The target is a C1q domain-containing protein from the sturgeon genus Acipenser, possibly a single domain of it: MVFRASPKITLLLASLLCFQTVSAGHCQHSAFTYRFNELRNYQCCQPIRFNIPIYNEGGDYNPGTGVFTCRLPGLYYFTFQTQVYNMDLYIKMVHNRHTYLEWFDRYIAPDEDNASGATLIPLQRGDTVYLEMHQGKNGMWGNAIFTGFALHVDGCDQ

Our starting design is a 94-residue minibinder with three helices: MSKALERFLKAIEKVKKNPKITQEDRNALTSIAQQGKDIKEAYRKLRPAYNAADDAEEKGEGGSPETRKAKEKRDQALMQAMNDLMADHNRPFN

Co-folded model of the target and the binder:
């Protein structure tokens, strides 16, 4: 297999030797935090649309779809927190249309409960991540928040 | 420390000082900042393996034995960090 023609190899070497520059400012970032309305008629089985913006560097979270799309390959931390009320909560984090992790919280009347989950996910460009609830287990209630940020952007150390 | 994480935490503190955000938003940002601080330790353990894989990729061809070995070490470190995170966060919800 012949690849890495002279121009590509030369460009890579120049990048390593001459222009492995300095600046932390060369590294782009990806981070978002969105909040969810406090009173909910939950819709299962599709991305939860966290529609109230708190922070969205890079524009990688789409509040209209509820989907995060990876622009910068790397290692990401995702977390959510919510209150649980009046129904069990069965929430899953979906990566590239496959369930990555899921969390269960049993609602025990009469008090509101608090639920959270977090994970690390290595992502490639174009990968998607979103949260989704199961039908009938949609106890997500008020003050729900979904956050994601890059811990490491590939090729962007220091 | 991850530069992305540091930048995110600084941005969160700036948004918290905006007088137009709600108290609910401020509470949420405080909780998120704390989670960012807590994940620092996990990333501190991972960072050398991720940096080494990045360096190997820049120096070599993507399919070289050296690059593959660096990526394998990175993936092993990630698996261990995820196991540690799961053990800490498999507690009942707060």
């Amino acid at each position: 297999m012949v690849f890495r023609a002279s121009p590509k190899i030369t460009l890579l070497l120049a990048s390593l030797l001459c222009f492995q520059t300095v600046s932390a400012g060369h590294c782009q970032h990806s981070a978002f935090t969105y909040r969810f309305n406090e009173l909910r008629n939950y819709q299962c089985c599709q991305p939860i649309r966290f529609n109230i913006p708190i922070y969205n560097e890079g524009g990688d979270y789409n509040p209209g779809t509820g989907v995060f799309t990876c622009r910068l390959p790397g290692l990401y931390y995702f977390t959510f927190q919510t209150q649980v009320y009046n129904m069990d909560l069965y929430i899953k984090m979906v990566h590239n249309r496959h369930t990555y992790l899921e969390w269960f919280d049993r609602y025990i009347a009469p008090d509101e409960d608090n639920a959270s989950g977090a994970t690390l996910i290595p992502l490639q460009r174009g990968d998607t991540v979103y949260l989704e609830m199961h039908q009938g287990k949609n106890g997500m209630w008020g003050n729900a928040i979904f956050t994601g940020f890059a811990l490491h952007v590939d090729g962007c150390d220091q | 420390m991850s530069k992305a994480l540091e930048r995110f935490l600084k941005a969160i503190e700036k948004v918290k000082k905006n007088p137009k955000i709600t108290q609910e938003d401020r509470n949420a940002l405080t909780s998120i900042a704390q989670q960012g601080k807590d994940i620092k330790e996990a990333y501190r353990k991972l960072r050398p393996a991720y940096n080494a894989a990045d360096d190997a990729e820049e120096k070599g061809e993507g399919g070289s034995p050296e690059t593959r070995k660096a990526k394998e070490k990175r993936d092993q470190a990630l698996m261990q960090a995820m196991n540690d995170l799961m053990a800490d966060h498999n507690r009942p919800f707060n």

The site lies mostly on the target's strands. It offers aromatic and aliphatic side chains, including Y55, L75, Y77, L120, F149 and L151, along with charged or polar ones such as R35, E57, H152 and D154. The starting binder meets this surface with all three helices and its C-terminal loop.

All the structures and binding effects here are computed, and it would take experiments to confirm them. We compare each variant with the parent, meaning the best design so far. Mutations are always in the binder.

## Variant 1: positions 5 and 47

We begin with L5→D/R47→N, and predicted affinity falls sharply. In the parent, L5 of helix 1 lies against the target's F149, and R47 of helix 2 against the target's Q158. The variant cannot be placed on the target with confidence, so we have no new contacts to read. A carboxylate beside an aromatic ring is a plausible cost, but the shorter side chain at 47 may also matter.

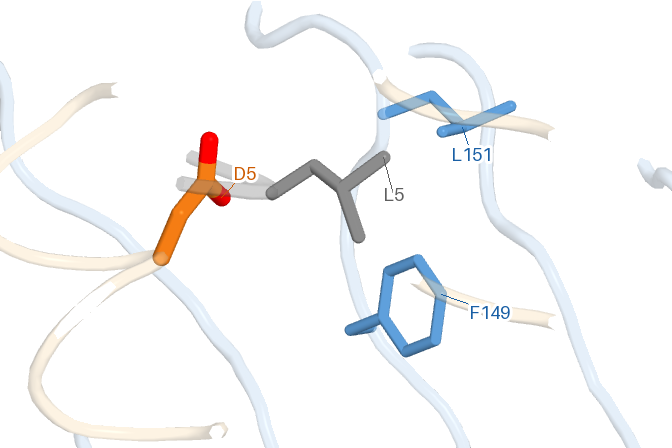
Binder mutation L5→D near target F149 and L151, with the old side chain in gray, the new one in orange and target residues in blue. In every panel, a dashed line is a polar contact in that particular model; the description keeps to bonds found in a majority of the models.

## Variant 2: positions 54 and 93

With D54→Y/F93→Y, predicted affinity increases greatly. The binder's D54, in helix 2, hydrogen-bonds to target H152 and the G155 backbone, but it also sits close to another negative charge, target D154. Tyrosine gives up those bonds and simply rests against D154. Nearby, binder Y50 gains hydrogen bonds to target D154 and the L75 backbone, while binder K3 gains a backbone bond to target D157.

In the terminal loop, F93 lies against target F104, D105, A115 and S116, whereas Y93 holds no lasting contact. Relief of charge repulsion at 54 is therefore the likelier explanation, though the pair does not isolate it. Both mutations go forward in the new parent.

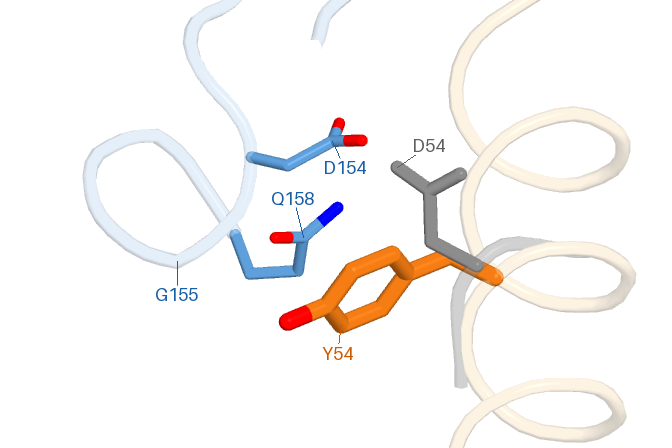
Binder mutation D54→Y near target D154, G155 and Q158, with the old binder overlaid on the new pose.

## Variant 3: positions 50 and 54

Y50→A/Y54→F comes out far behind in the prediction. The parent's Y50 fits against target L75, H152 and D154 and makes the hydrogen bonds we just saw, while Y54 leans on target D154. No reliable pose emerges for the variant. Alanine removes both the ring and the hydroxyl at 50, which looks more disruptive than losing only the hydroxyl at 54.

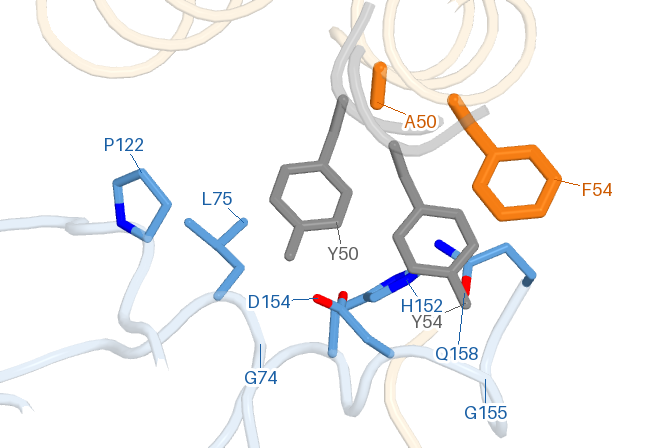
Binder mutations Y50→A/Y54→F near target L75, H152 and D154, with the variant overlaid on the parent's pose.

## Variant 4: positions 4 and 39

Next is A4→Y/I39→N, a much poorer predicted binder. In helix 1, the small A4 touches target A150, and tyrosine instead reaches target H29, L151, H152 and V153. In helix 2, I39 nestles among target Y77, L120 and L151. Asparagine stays with Y77 and hydrogen-bonds to it, but loses the leucines. Binder L5 and F8 also lose some packing. A polar amide probably suits this greasy patch badly, and the bulkier residue at 4 may disturb helix 1.

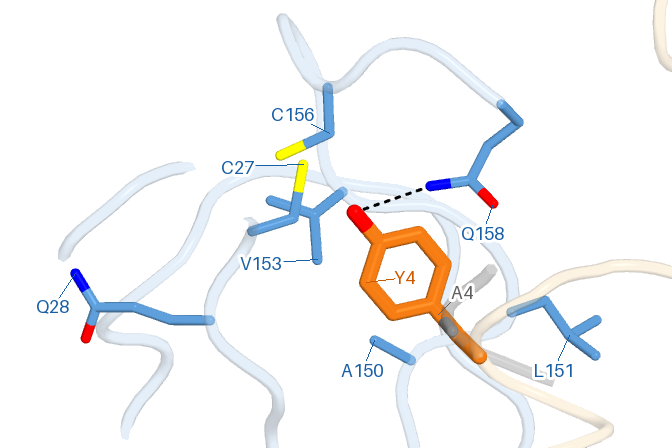
Binder mutation A4→Y near target A150, L151 and V153.

## Variant 5: positions 8 and 12

For F8→H/I12→V, both in helix 1, predicted affinity decreases steeply. The binder's F8 spreads across target H29, A31, Y55 and F149. Histidine keeps F149 and hydrogen-bonds to Y55, but lets go of H29 and A31. Binder V12 now touches target Y55, where I12 has no lasting contact. My reading is that these additions cannot replace a broad nonpolar ring at 8.

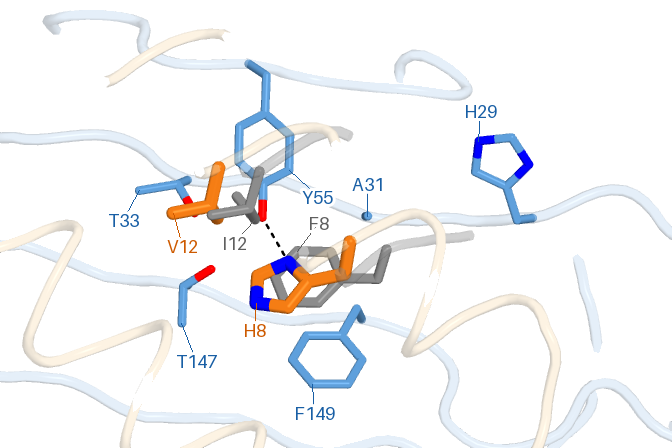
Binder mutations F8→H/I12→V near target H29, A31, Y55 and F149.

## Variant 6: positions 35 and 93

Q35→S/Y93→F also brings a large fall in predicted affinity. From helix 2, the binder's Q35 both packs against and hydrogen-bonds to target Y77 and T79. Serine still touches Y77 but makes neither bond, presumably because it is too short. At 93, phenylalanine only grazes target N114, replacing a tyrosine with no regular partner. The clearer loss is at 35.

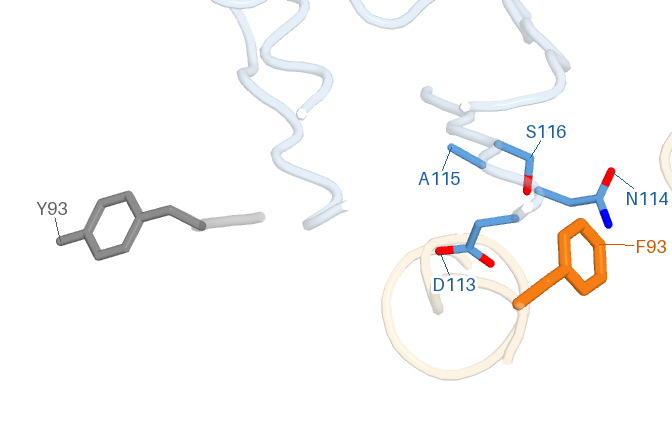
Binder mutation Y93→F near target D113, N114, A115 and S116, with the old binder overlaid on the new pose.

## Variant 7: positions 85 and 93

Predicted affinity drops a long way with L85→I/Y93→L. The parent's L85, in helix 3, only brushes target Y77 and L120, and neither new side chain keeps a contact. Yet the binder shifts on the target, and its S2, K3 and A4 lose their interactions. The local contacts do not explain so large an effect. Isoleucine branches close to the backbone and might alter how helix 3 sits, but that is conjecture.

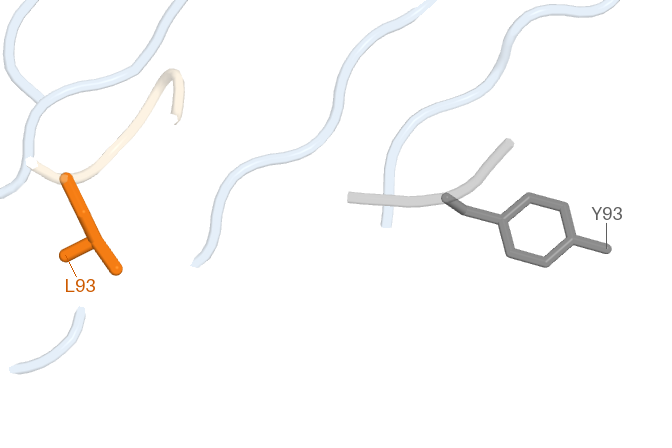
Binder mutation Y93→L, with the old binder overlaid on the new pose and no target residue near enough to draw.

## Variant 8: positions 29 and 82

The pair L29→P/M82→F finishes far behind the parent in the prediction. Binder L29 normally rests on target I54, and binder M82 on target T119 and L120. The variant has no trustworthy pose. Proline lacks the backbone NH that a helix needs, so it may distort helix 2. A rigid ring at 82 could also fit less well than flexible methionine.

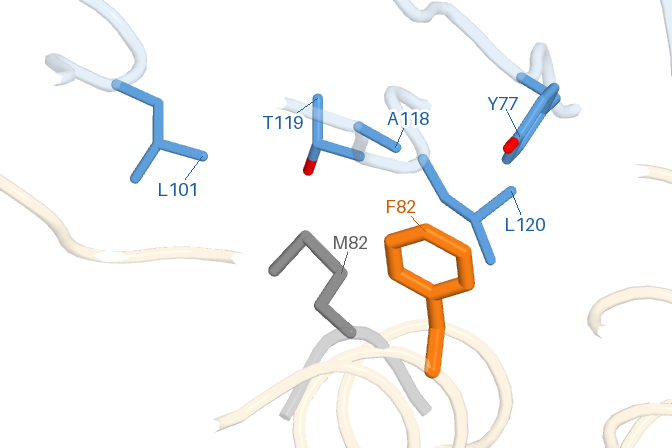
Binder mutation M82→F near target Y77, A118, T119 and L120.

## Variant 9: positions 47 and 94

R47→Y/N94→A gives a far poorer predicted binder. In this parent, R47 hydrogen-bonds to the backbone of target D157 and Q158, at the end of the chain. Tyrosine trades those bonds for packing against target H152 and Q158. The binder's last residue has no persistent contact as either asparagine or alanine. Arginine's reach and hydrogen-bond donors may be useful here, which would also fit variant 1, although neither variant changes it alone.

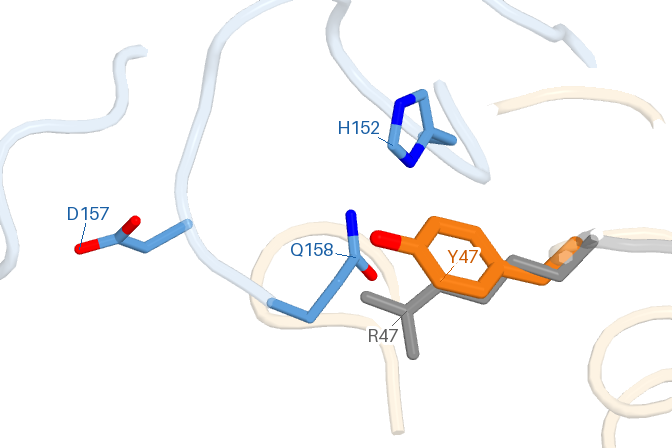
Binder mutation R47→Y near target H152, D157 and Q158.

## Variant 10: positions 35 and 54

When we make Q35→K/Y54→D, predicted affinity decreases greatly. Binder K35 still lies against target Y77 and T79, but hydrogen-bonds only to T79. Binder D54 recovers its bond to target H152, along with the unfavorable closeness to target D154. The pose moves, and binder Y50 loses its bond to the target's L75 backbone. This fits both earlier inferences: glutamine suits 35, and a negative charge does not suit 54.

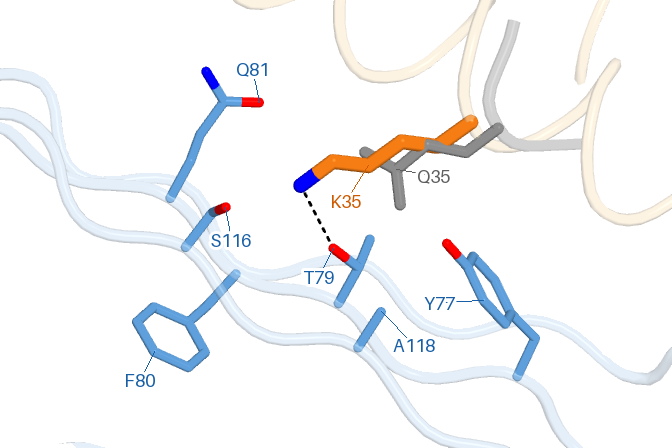
Binder mutation Q35→K near target Y77, T79 and Q81.

## Variant 11: positions 15 and 93

With V15→A/Y93→F, the design comes out far behind in the prediction. In helix 1, V15 lightly touches target I54 and Y55, and alanine keeps only a faint contact with I54. Binder F93 just skims target D113. Elsewhere, binder Y50 loses its bond to the target's L75 backbone, and R74 and M82 lose some packing. The small local changes hardly account for the result. Each replacement of Y93 has accompanied a large predicted loss, but always alongside another mutation.

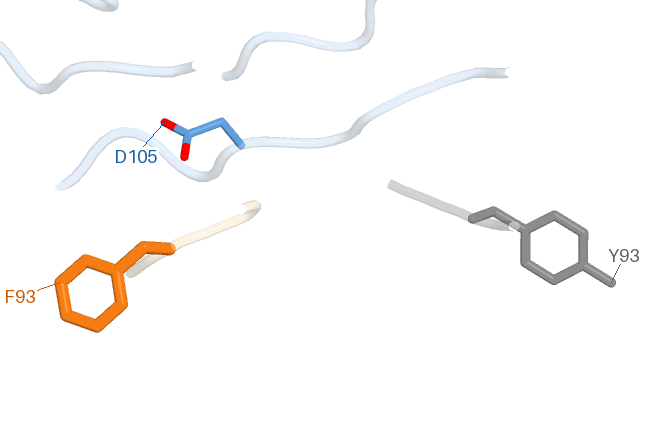
Binder mutation Y93→F near target D105, with the old binder overlaid on the new pose.

## Variant 12: positions 91 and 92

R91→M/P92→W leaves predicted affinity essentially unchanged. Both positions are in the binder's terminal loop. R91 has no fixed partner, and methionine makes only glancing contact with target Y77, T79, S116 and A118. P92 brushes target D105, and tryptophan brushes S116 instead. Nonpolar bulk seems to add little when it does not settle against the surface. We keep the parent.

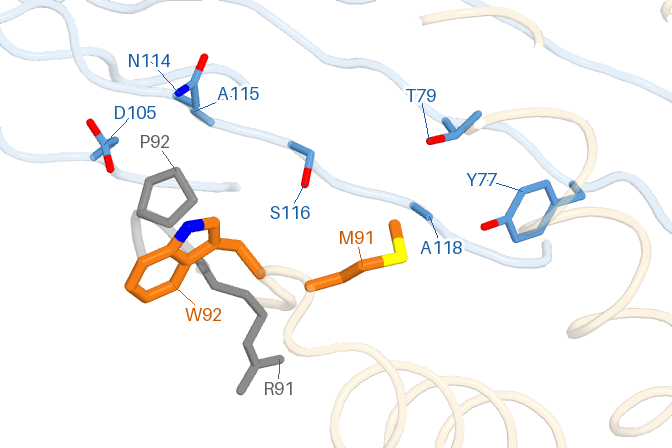
Binder mutations R91→M/P92→W near target Y77, T79, D105 and S116, with the old binder overlaid on the new pose.

## Variant 13: positions 25 and 36

Predicted affinity rises with D25→E/G36→I, both in helix 2. The binder's D25 forms a salt bridge with target R35 and touches target I54. The longer glutamate keeps the bridge and leaves I54, reaching instead to target N37, with which it hydrogen-bonds, and N143. Binder G36 scarcely meets target F149, whereas isoleucine packs against that ring.

Binder F8 also extends its contacts to target F32 and T33, and V15 settles onto target I54, although S2, K3 and A4 lose interactions. Longer polar reach and a filled nonpolar gap could both contribute. This variant becomes the parent.

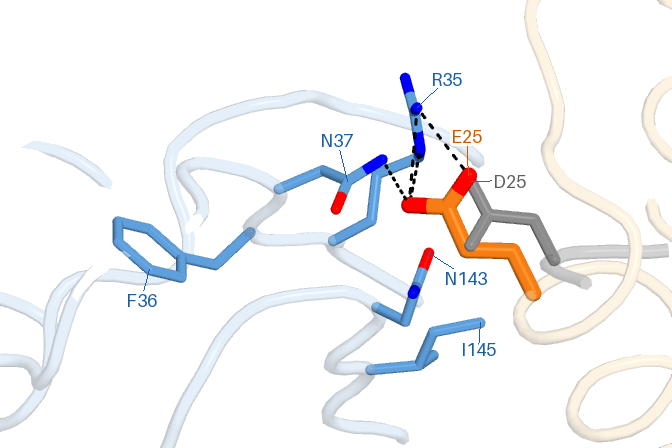
Binder mutation D25→E near target R35, N37 and N143, with the old binder overlaid on the new pose.

## Variant 14: positions 31 and 50

Against this parent, S31→N/Y50→F is a much poorer predicted binder. Binder S31 has no lasting contact, and asparagine only grazes target Q81. At 50, phenylalanine cannot make tyrosine's hydrogen bonds to target D154 and the L75 backbone, and here the ring loses its packing too. Binder Y43 also comes away from target L75. The hydroxyl probably helps secure this end of the interface.

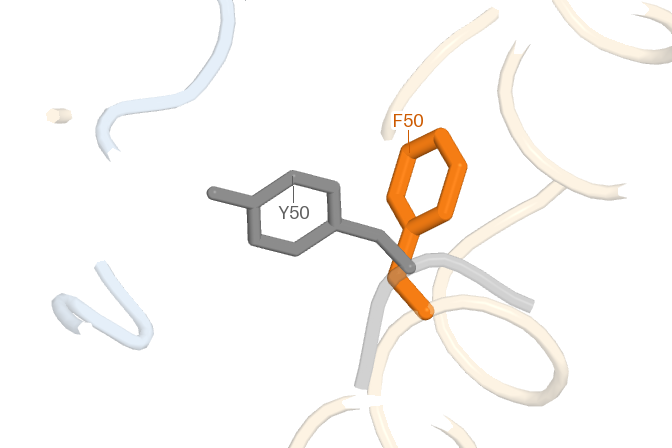
Binder mutation Y50→F, with the old binder overlaid on the new pose and no target residue near enough to draw.

## Variant 15: positions 50 and 82

For Y50→F/M82→R, predicted affinity falls, though less steeply than in variant 14. This time binder F50 stays against target L75 and H152, so the ring can pack without the hydroxyl, but the hydrogen bonds are again missing. In helix 3, M82 lies across target Y77, A118, T119 and L120. Arginine exchanges that packing for hydrogen bonds to target Y100 and the L120 backbone. We cannot tell whether arginine adds to the loss or softens it, and the parent stays.

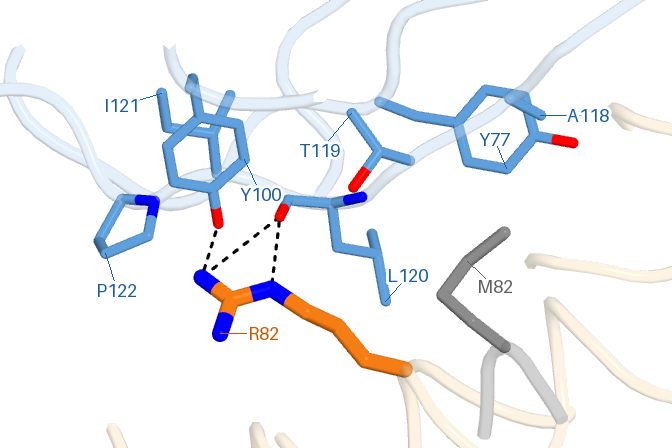
Binder mutation M82→R near target Y77, Y100, T119 and L120.

## What the target asks of a binder

The best design is variant 13, which carries D25→E/G36→I/D54→Y/F93→Y. It has a confidently modelled interface and much higher predicted affinity than the starting design.

Its sequence is: MSKALERFLKAIEKVKKNPKITQEERNALTSIAQQIKDIKEAYRKLRPAYNAAYDAEEKGEGGSPETRKAKEKRDQALMQAMNDLMADHNRPYN

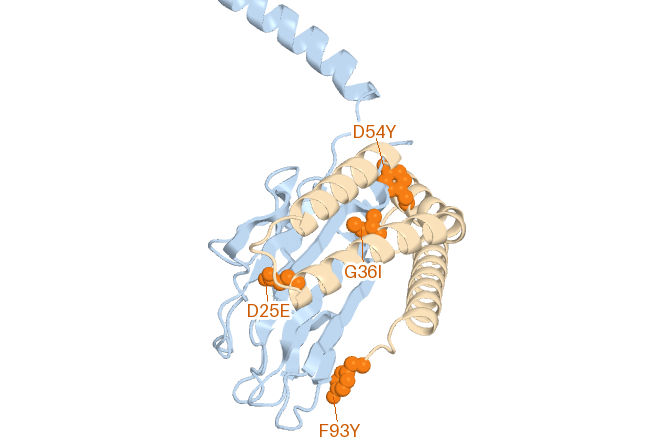
The whole final complex, with the target in pale blue, the binder in pale orange and the side chains that differ from the start as orange spheres.

Because the mutations come in pairs, the preference at any one position remains an inference. The predictions favor nonpolar side chains over the target's Y55, Y77, L120, F149 and L151. On the binder, that means leucine at 5, phenylalanine at 8 and isoleucine at 36 and 39, supported by L29 and M82.

They also favor polar groups with the right reach. Binder E25 spans target R35 and N37, binder Q35 bonds to target Y77 and T79, and binder Y50 links target D154 with the L75 backbone. Next to target D154, the preferred residue at binder position 54 is a neutral tyrosine. R47 and Y93 seem worth keeping, though the evidence for them is less direct.

The predictions argue against a negative charge at binder position 54, polar replacements in the nonpolar patch, loss of the hydroxyl at 50 and proline within helix 2. An extra hydrogen bond is no guarantee of better predicted binding when it comes at the cost of well-fitted packing.